# Reshaping a nanobody against an HPt domain

Target, an HPt domain-containing protein from Oceanospirillaceae: MIDLDSLNMLKDIMEEEFQPLIELYIRDSDRRFPEMRQALQEGDCESVRMTVHSFKGASSNVCAVELAEQAYSVEKMAIAGDTAHLRGAIDELEQSYLRVRQQLNSLL

Starting nanobody: EVQLVESGGGLVQAGGSLRLSCAASGSKHTILTMGWYRQAPGKQRVVVASINILGSATYSNSVKGRFTISRDNAKNTVYLQMNSLKPEDTAVYYCWLQNSLFEDYWGQGTQVTVSS

Here is the predicted structure of the unmutated complex.
């Protein structure tokens, strides 16, 4: 999901800041998926939108561009109130995130 | 102390172009993302464009194809080239950055006015 060349470039640029950045990203992102699911269960599409928007921004910050693009697709569903497809989209996004999480951890 | 110095705003006729610049200084932490927000009178401040440390850019739908964001990492400077300007682009434009601690910093804002 993340390009290894991009990850290695980020690691080289960040030096000692890389590990704290990745740990912060993972901690925040792990929390966001249960938050999105709870908001959706309550019918609160605006909270889903806000949470996935933050996840999108954080993913872009760690140069996970494809994951951020997928998050944007979920954000658009939340804006439209498309609750019929949101559950599955959030599940797919989390699966992609978990693959990225594994890649990021392998570089720590 | 982080300082953001904006330049390039002003008055321009519809169809014209402006280039905004914003130089960041004083940051003790790596700057991950830089970008531009804008706030029209009576509206919320909304994102216009952002660019990450590797040069990947994101644009709001209202400016895609007309605006181009770029950054010079050596100078910690972000640029916004605004072409085909429309009266609805009239706003205060704010430079923004987020560092490696996810701390946000904002410029003072620069007025862009597009007259018909």
């Amino acid at each position: 999901m993340i390009d290894l060349d991009s990850l290695n470039m980020l690691k080289d640029i960040m030096e000692e800041e890389f590990q704290p950045l990745i740990e912060l990203y993972i901690r925040d992102s792990d929390r966001r998926f249960p938050e999105m699911r709870q908001a959706l269960q309550e019918g609160d599409c605006e909270s889903v939108r806000m949470t996935v928007h933050s996840f999108k921004g954080a993913s872009s910050n760690v140069c996970a561009v494809e994951l951020a693009e997928q998050a944007y697709s979920v954000e658009k569903m939340a804006i439209a109130g498309d609750t019929a497809h949101l559950r599955g989209a959030i599940d797919e996004l989390e699966q992609s995130y978990l693959r990225v999480r594994q890649q990021l951890n392998s570089l720590l | 102390e982080v300082q953001l110095v904006e330049s390039g705003g002003g008055l321009v006729q519809a169809g014209g172009s402006l280039r905004l610049s914003c130089a960041a200084s004083g940051s003790k932490h790596t700057i991950l993302t830089m970008g531009w927000y804008r706030q029209a009178p009576g509206k919320q401040r909304v994102v216009v464009a952002s660019i990450n440390i590797l040069g990947s850019a994101t644009y709001s739908n209202s400016v895609k194809g007309r605006f181009t964001i770029s950054r010079d990492n050596a100078k910690n400077t972000v640029y916004l080239q605004m072409n085909s300007l429309k009266p609805e682009d009239t706003a205060v434009y704010y430079c923004w950055l987020q560092n490696s601690l996810f701390e946000d910093y904002w410029g003072q804002g620069t007025q862009v006015t597009v007259s018909s």

The site is mostly helical, with hydrophobic side chains alongside the target's acidic E17 and polar N61. Numbering is sequential along each chain, not by an antibody scheme.

In the binder's CDR1 loop, T30 hydrogen-bonds to target E17 and T33 to target N61, while L32 rests against target M14, L21 and N61. In CDR2, I53 and L54 cover target S6, M9, I13 and C63. In CDR3, Q98 bonds to target N61, S100 bonds to target E17, and F102 meets target L21 and L24.

All structures and effects on binding here are computed, not measured.

## 1. S100Y

Problem: If we make S100Y, do we lose affinity?

Solution: Yes, predicted affinity falls. The small CDR3 serine hydrogen-bonds to target E17, and a tyrosine ring may not fit there. That is an inference, since the variant has no reliably modelled pose.

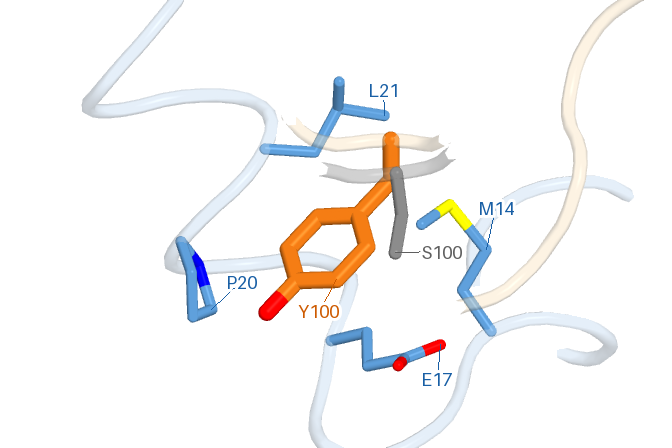
S100Y, with the old side chain in gray, the new one in orange, and target M14, E17, P20 and L21 in blue. Throughout, dashed lines are the polar contacts of just the one model drawn; the discussion ignores those that don't recur across predictions.

## 2. L101I

Problem: Imagine a binder that differs from the running best only by L101I. How does its affinity compare?

Solution: It is predicted to be lower. This CDR3 leucine only grazes target L24, and the isoleucine's placement is uncertain, so the contacts do not explain the loss.

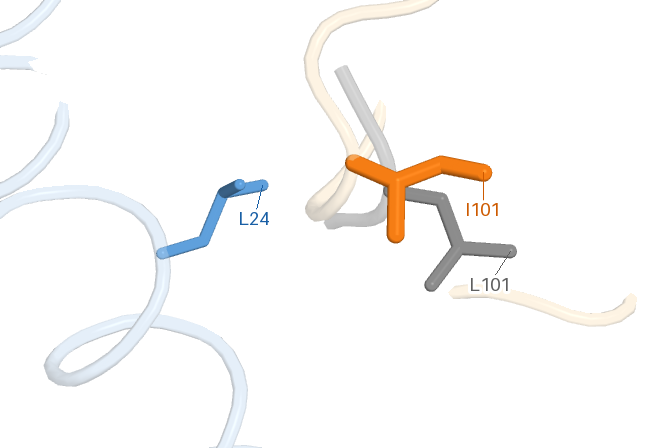
L101I beside target L24.

## 3. I53R/L54I

Problem: Does I53R/L54I push affinity up or down?

Solution: Down, by prediction. Binder I53 lies against target I13, and binder L54 against target S6, M9 and C63. The new contacts are uncertain, but arginine's charge or isoleucine's different branching could suit this largely nonpolar patch poorly.

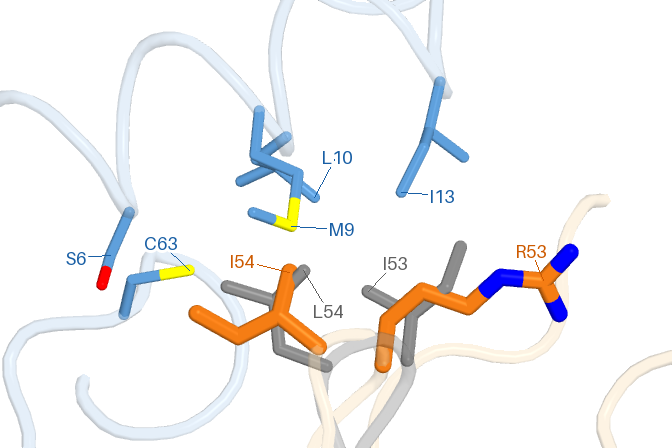
I53R and L54I near target S6, M9, L10, I13 and C63.

## 4. F102A/E103R

Problem: Does the F102A/E103R variant outperform the running best?

Solution: Yes, it is predicted to bind better, and both CDR3 substitutions carry forward. Alanine gives up the ring's packing against target L21 and L24, only brushing the latter. Neither residue at binder position 103 makes a lasting contact. Elsewhere, binder H29 gains a hydrogen bond to target E17, which may help, but neither substitution can be credited alone.

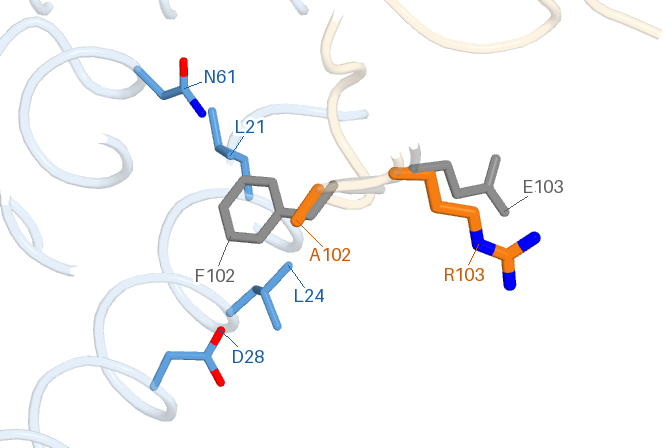
F102A and E103R with target L21, L24, D28 and N61.

## 5. T33Y/Q98N/S100H

Problem: The T33Y/Q98N/S100H variant and the running best bind about equally. True or false?

Solution: False; predicted binding is far worse. Binder T33 and Q98 hydrogen-bond to target N61, and binder S100 to target E17. The replacements can also form hydrogen bonds, but their different reach may spoil the geometry. No dependable pose emerges to check this.

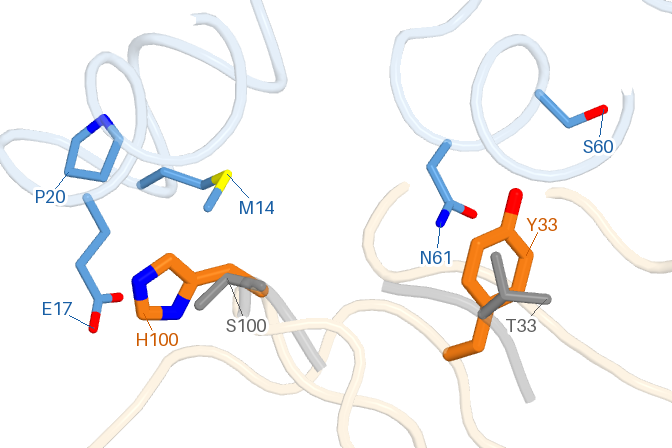
T33Y and S100H with target M14, E17, P20, S60 and N61.

## 6. K28H/L32R/L54V

Problem: Relative to the running best, is K28H/L32R/L54V a tighter or a looser binder?

Solution: Much looser in the prediction, with no clear pose. Binder K28 has no stable contact to lose, but both leucines do. Arginine may force a charge against target M14 and L21, while the shorter valine may fall short of target M9 and C63.

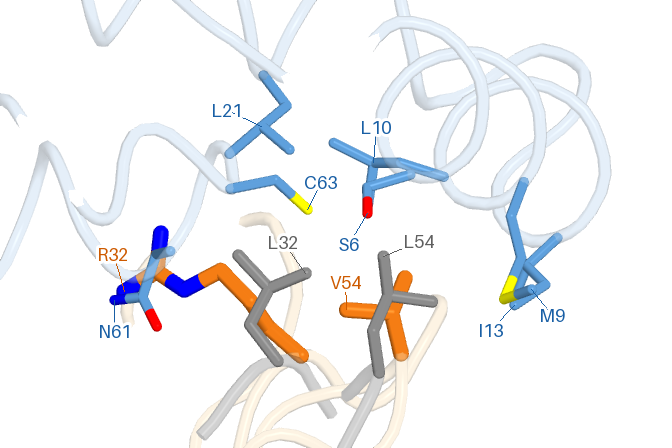
L32R and L54V among target S6, M9, L21, N61 and C63.

## 7. L32P/S56R/S100Y

Problem: Does making L32P/S56R/S100Y cost affinity?

Solution: Yes, computed affinity falls sharply, and the pose is unresolved. Proline replaces a packed leucine and may distort CDR1. Binder S56, in CDR2, only skims target V65, and S100Y is already unfavorable alone in the starting design.

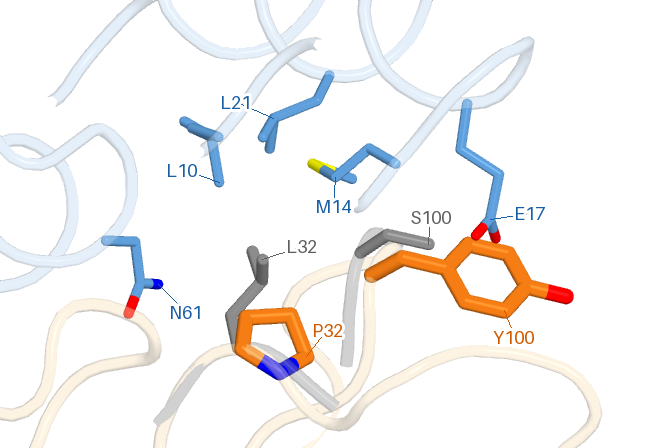
L32P and S100Y laid onto the earlier design's pose, with target M14, E17, L21 and N61.

## 8. L32W/S100G

Problem: Picture the running best with only L32W/S100G added. How does its affinity compare?

Solution: It is expected to be far lower. Tryptophan may crowd the leucine's space by target M14, L21 and N61, and glycine lacks the hydroxyl that bonds to target E17. Without a trustworthy pose, both explanations remain tentative.

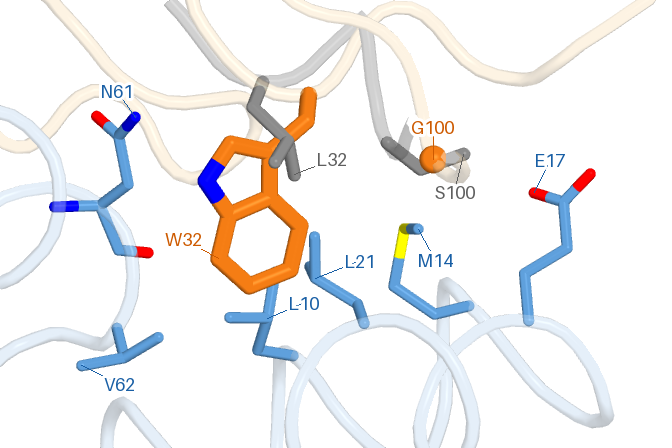
L32W and S100G near target M14, E17, L21 and N61.

## 9. L32A/T33L/L101F

Problem: Which way does L32A/T33L/L101F move affinity?

Solution: Steeply down, the prediction says, and the new contacts cannot be assigned. Alanine offers less packing surface, and leucine cannot replace threonine's side-chain hydrogen bond to target N61. Phenylalanine adds bulk where the binder has only light contact with target L24.

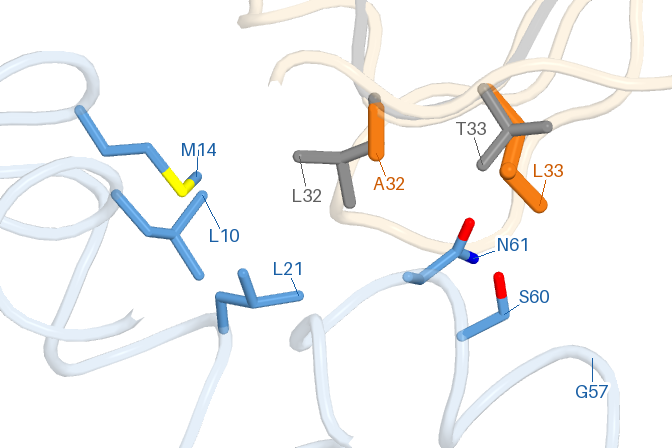
L32A and T33L laid onto the earlier design's pose, with target M14, L21, S60 and N61.

## 10. L32K/L54F/S56Y

Problem: Is it correct that L32K/L54F/S56Y outperforms the running best?

Solution: No, it is predicted to underperform badly and has no convincing pose. Lysine, like arginine earlier, may bring unwelcome charge to target M14 and L21. CDR2 also gains two rings, one replacing the leucine against target M9 and C63, so the blame cannot be assigned.

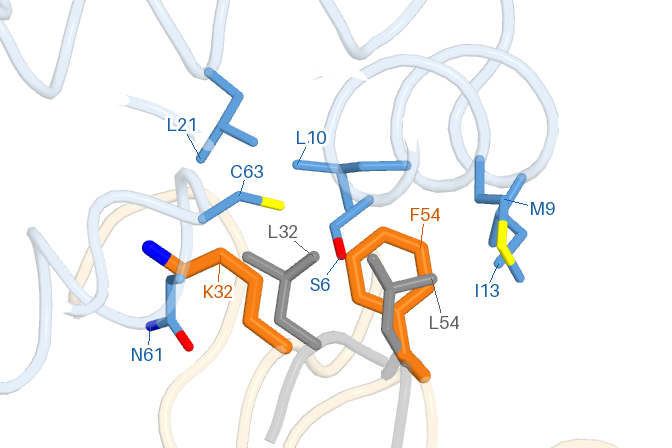
L32K and L54F among target S6, M9, L21, N61 and C63.

## 11. T30K

Problem: T30K leaves binding about the same. True or false?

Solution: False; the variant is predicted to bind better and becomes the running best. Lysine loses threonine's side-chain hydrogen bond to target E17, but keeps the backbone bond and the packing against target M14. It also lies along target E17, bonds to the backbone of target I13 and forms a salt bridge with target E15. Its length and positive charge plausibly suit this acidic edge.

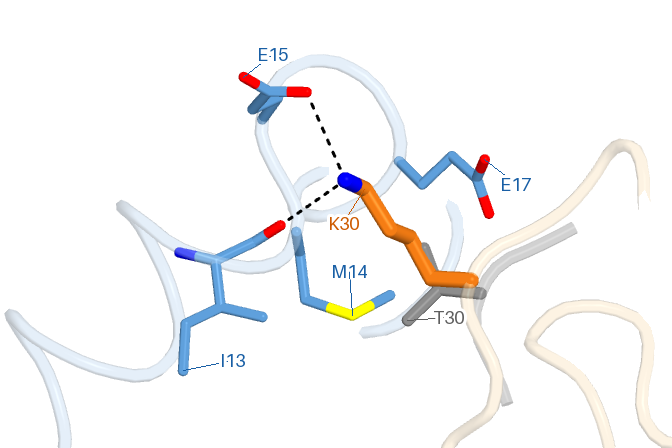
T30K beside target I13, M14, E15 and E17.

## 12. L54Q

Problem: Is the L54Q variant tighter or looser than the running best?

Solution: Looser, as modelled. Glutamine trades packing against target S6, M9 and C63 for a hydrogen bond to the target's S6 backbone and contact with its L10. Binder N52 also loses its bond to the backbone of target S60. Here, the gains apparently do not cover the losses.

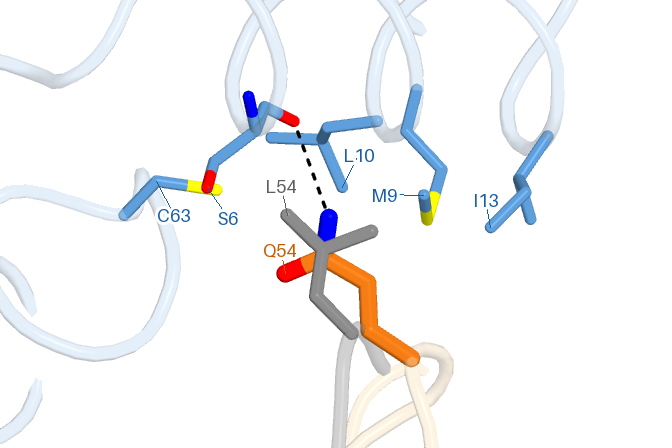
L54Q with target S6, M9, L10, I13 and C63.

## 13. K30T/L54Q/Q98Y

Problem: If we make K30T/L54Q/Q98Y, do we lose affinity?

Solution: Yes, predicted affinity drops greatly, leaving no reliable pose. The variant gives up the lysine that pairs with target E15, the leucine against target M9 and C63, and the glutamine bonded to target N61. These losses may compound.

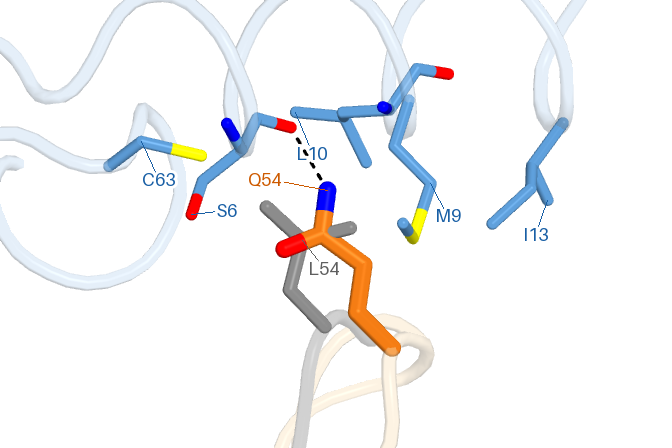
The L54Q substitution near target S6, M9, L10, I13 and C63.

## 14. Q98Y

Problem: Suppose Q98Y is the only change to the running best. How does affinity compare?

Solution: Computed affinity is lower. Tyrosine leans against target N61 instead of hydrogen-bonding to it, and binder N52 again loses its bond to the backbone of target S60. In this setting, the ring seems to earn too little packing in return.

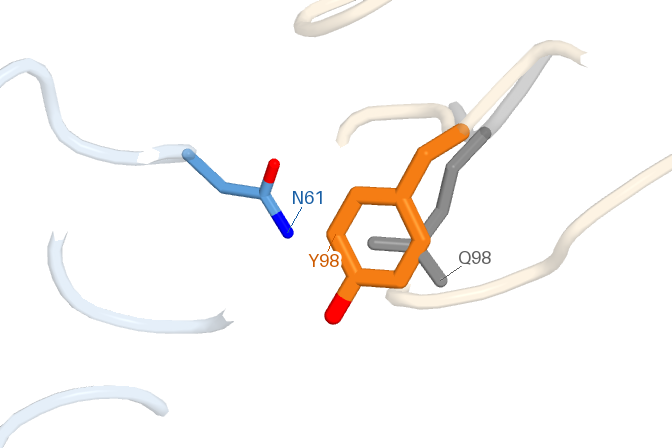
Q98Y beside target N61.

## 15. L32V/I53L/L54M

Problem: Does L32V/I53L/L54M push affinity up or down?

Solution: Neither, it seems; predicted affinity is comparable, and the running best stands. Valine keeps contact with target N61 but loses target M14 and L21, while both CDR2 replacements add contact with target L10. Binder N52 bonds to target N61 as binder Q98 lets go, and binder S56 bonds to target S60. These modest hydrophobic swaps appear to balance out.

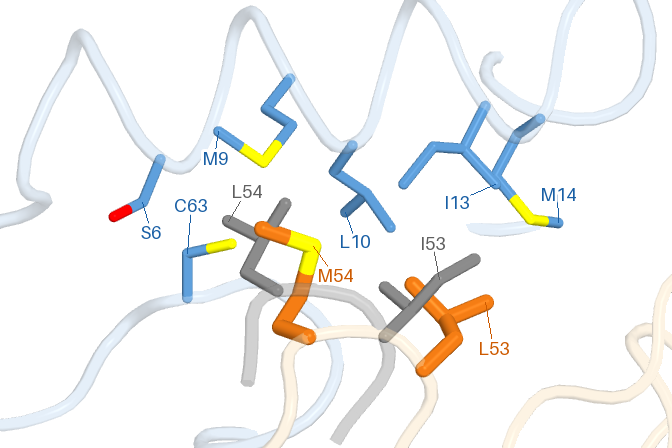
I53L and L54M with target S6, M9, L10, I13 and C63.

## 16. L54Q/Q98Y/A102F

Problem: Is it correct that L54Q/Q98Y/A102F outperforms the running best?

Solution: Yes, it is predicted to bind far better, and all three substitutions are kept. Where alanine has no stable contact, the restored F102 nestles against target L21, L24, Y25, A58 and V62. Binder Y98 rests on target G57 and N61 and bonds to the backbone of target A58. Binder Q54 bonds to both the backbone and side chain of target S6 and touches target M9 and L10. Meanwhile, binder K30 loses its bond to target I13, its salt bridge to target E15 and its backbone bond to target E17.

L54Q and Q98Y each fare worse alone, and A102F is never tested alone. The two rings may settle together on neighboring parts of the site, but the credit belongs to the combination.

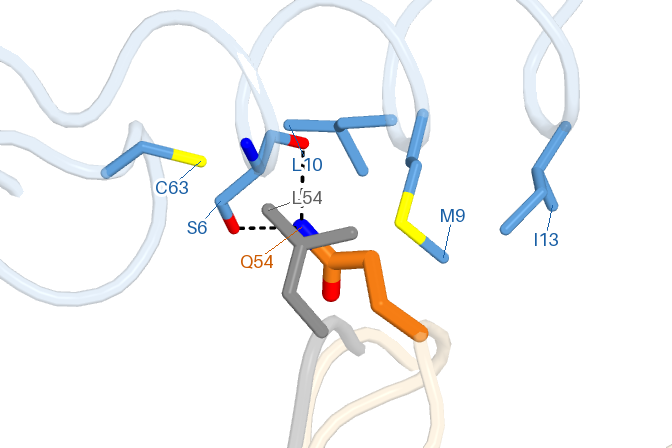
L54Q among target S6, M9, L10, I13 and C63.

## What this target wants

The overall best is variant 16, which differs from the start by T30K/L54Q/Q98Y/E103R. It has a confidently modelled interface and far better predicted binding than the start.

Final sequence: EVQLVESGGGLVQAGGSLRLSCAASGSKHKILTMGWYRQAPGKQRVVVASINIQGSATYSNSVKGRFTISRDNAKNTVYLQMNSLKPEDTAVYYCWLYNSLFRDYWGQGTQVTVSS

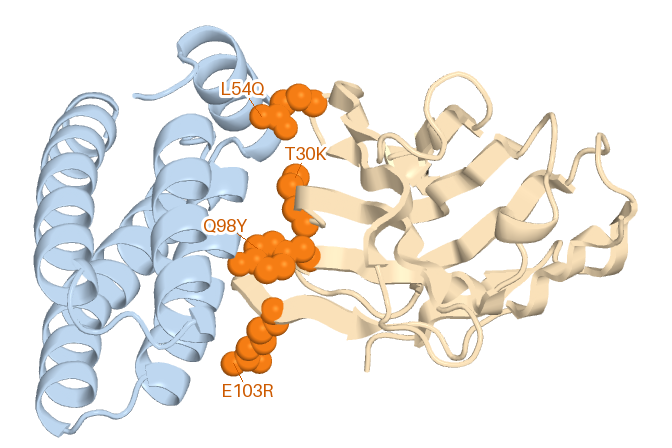
The final complex, with the target pale blue, the binder pale orange and side chains that differ from the start as orange spheres.

In CDR1, the predictions favor lysine at 30, which ends up salt-bridged to target E17, a medium-sized hydrophobic residue at 32, and threonine at 33 bonded to target N61. In CDR2, they favor an aliphatic residue at 53 against target I13. In CDR3, they favor keeping S100 and L101, with aromatic Y98 and F102 spanning the surface from target L21 to N61. Glutamine at binder position 54 is favored alongside those two rings; without them, leucine fares better.

The predictions argue against S100Y, L101I, and either L54Q or Q98Y alone. They also discourage charged, very bulky, tiny or proline side chains at binder position 32, although that evidence comes entirely from variants with several substitutions.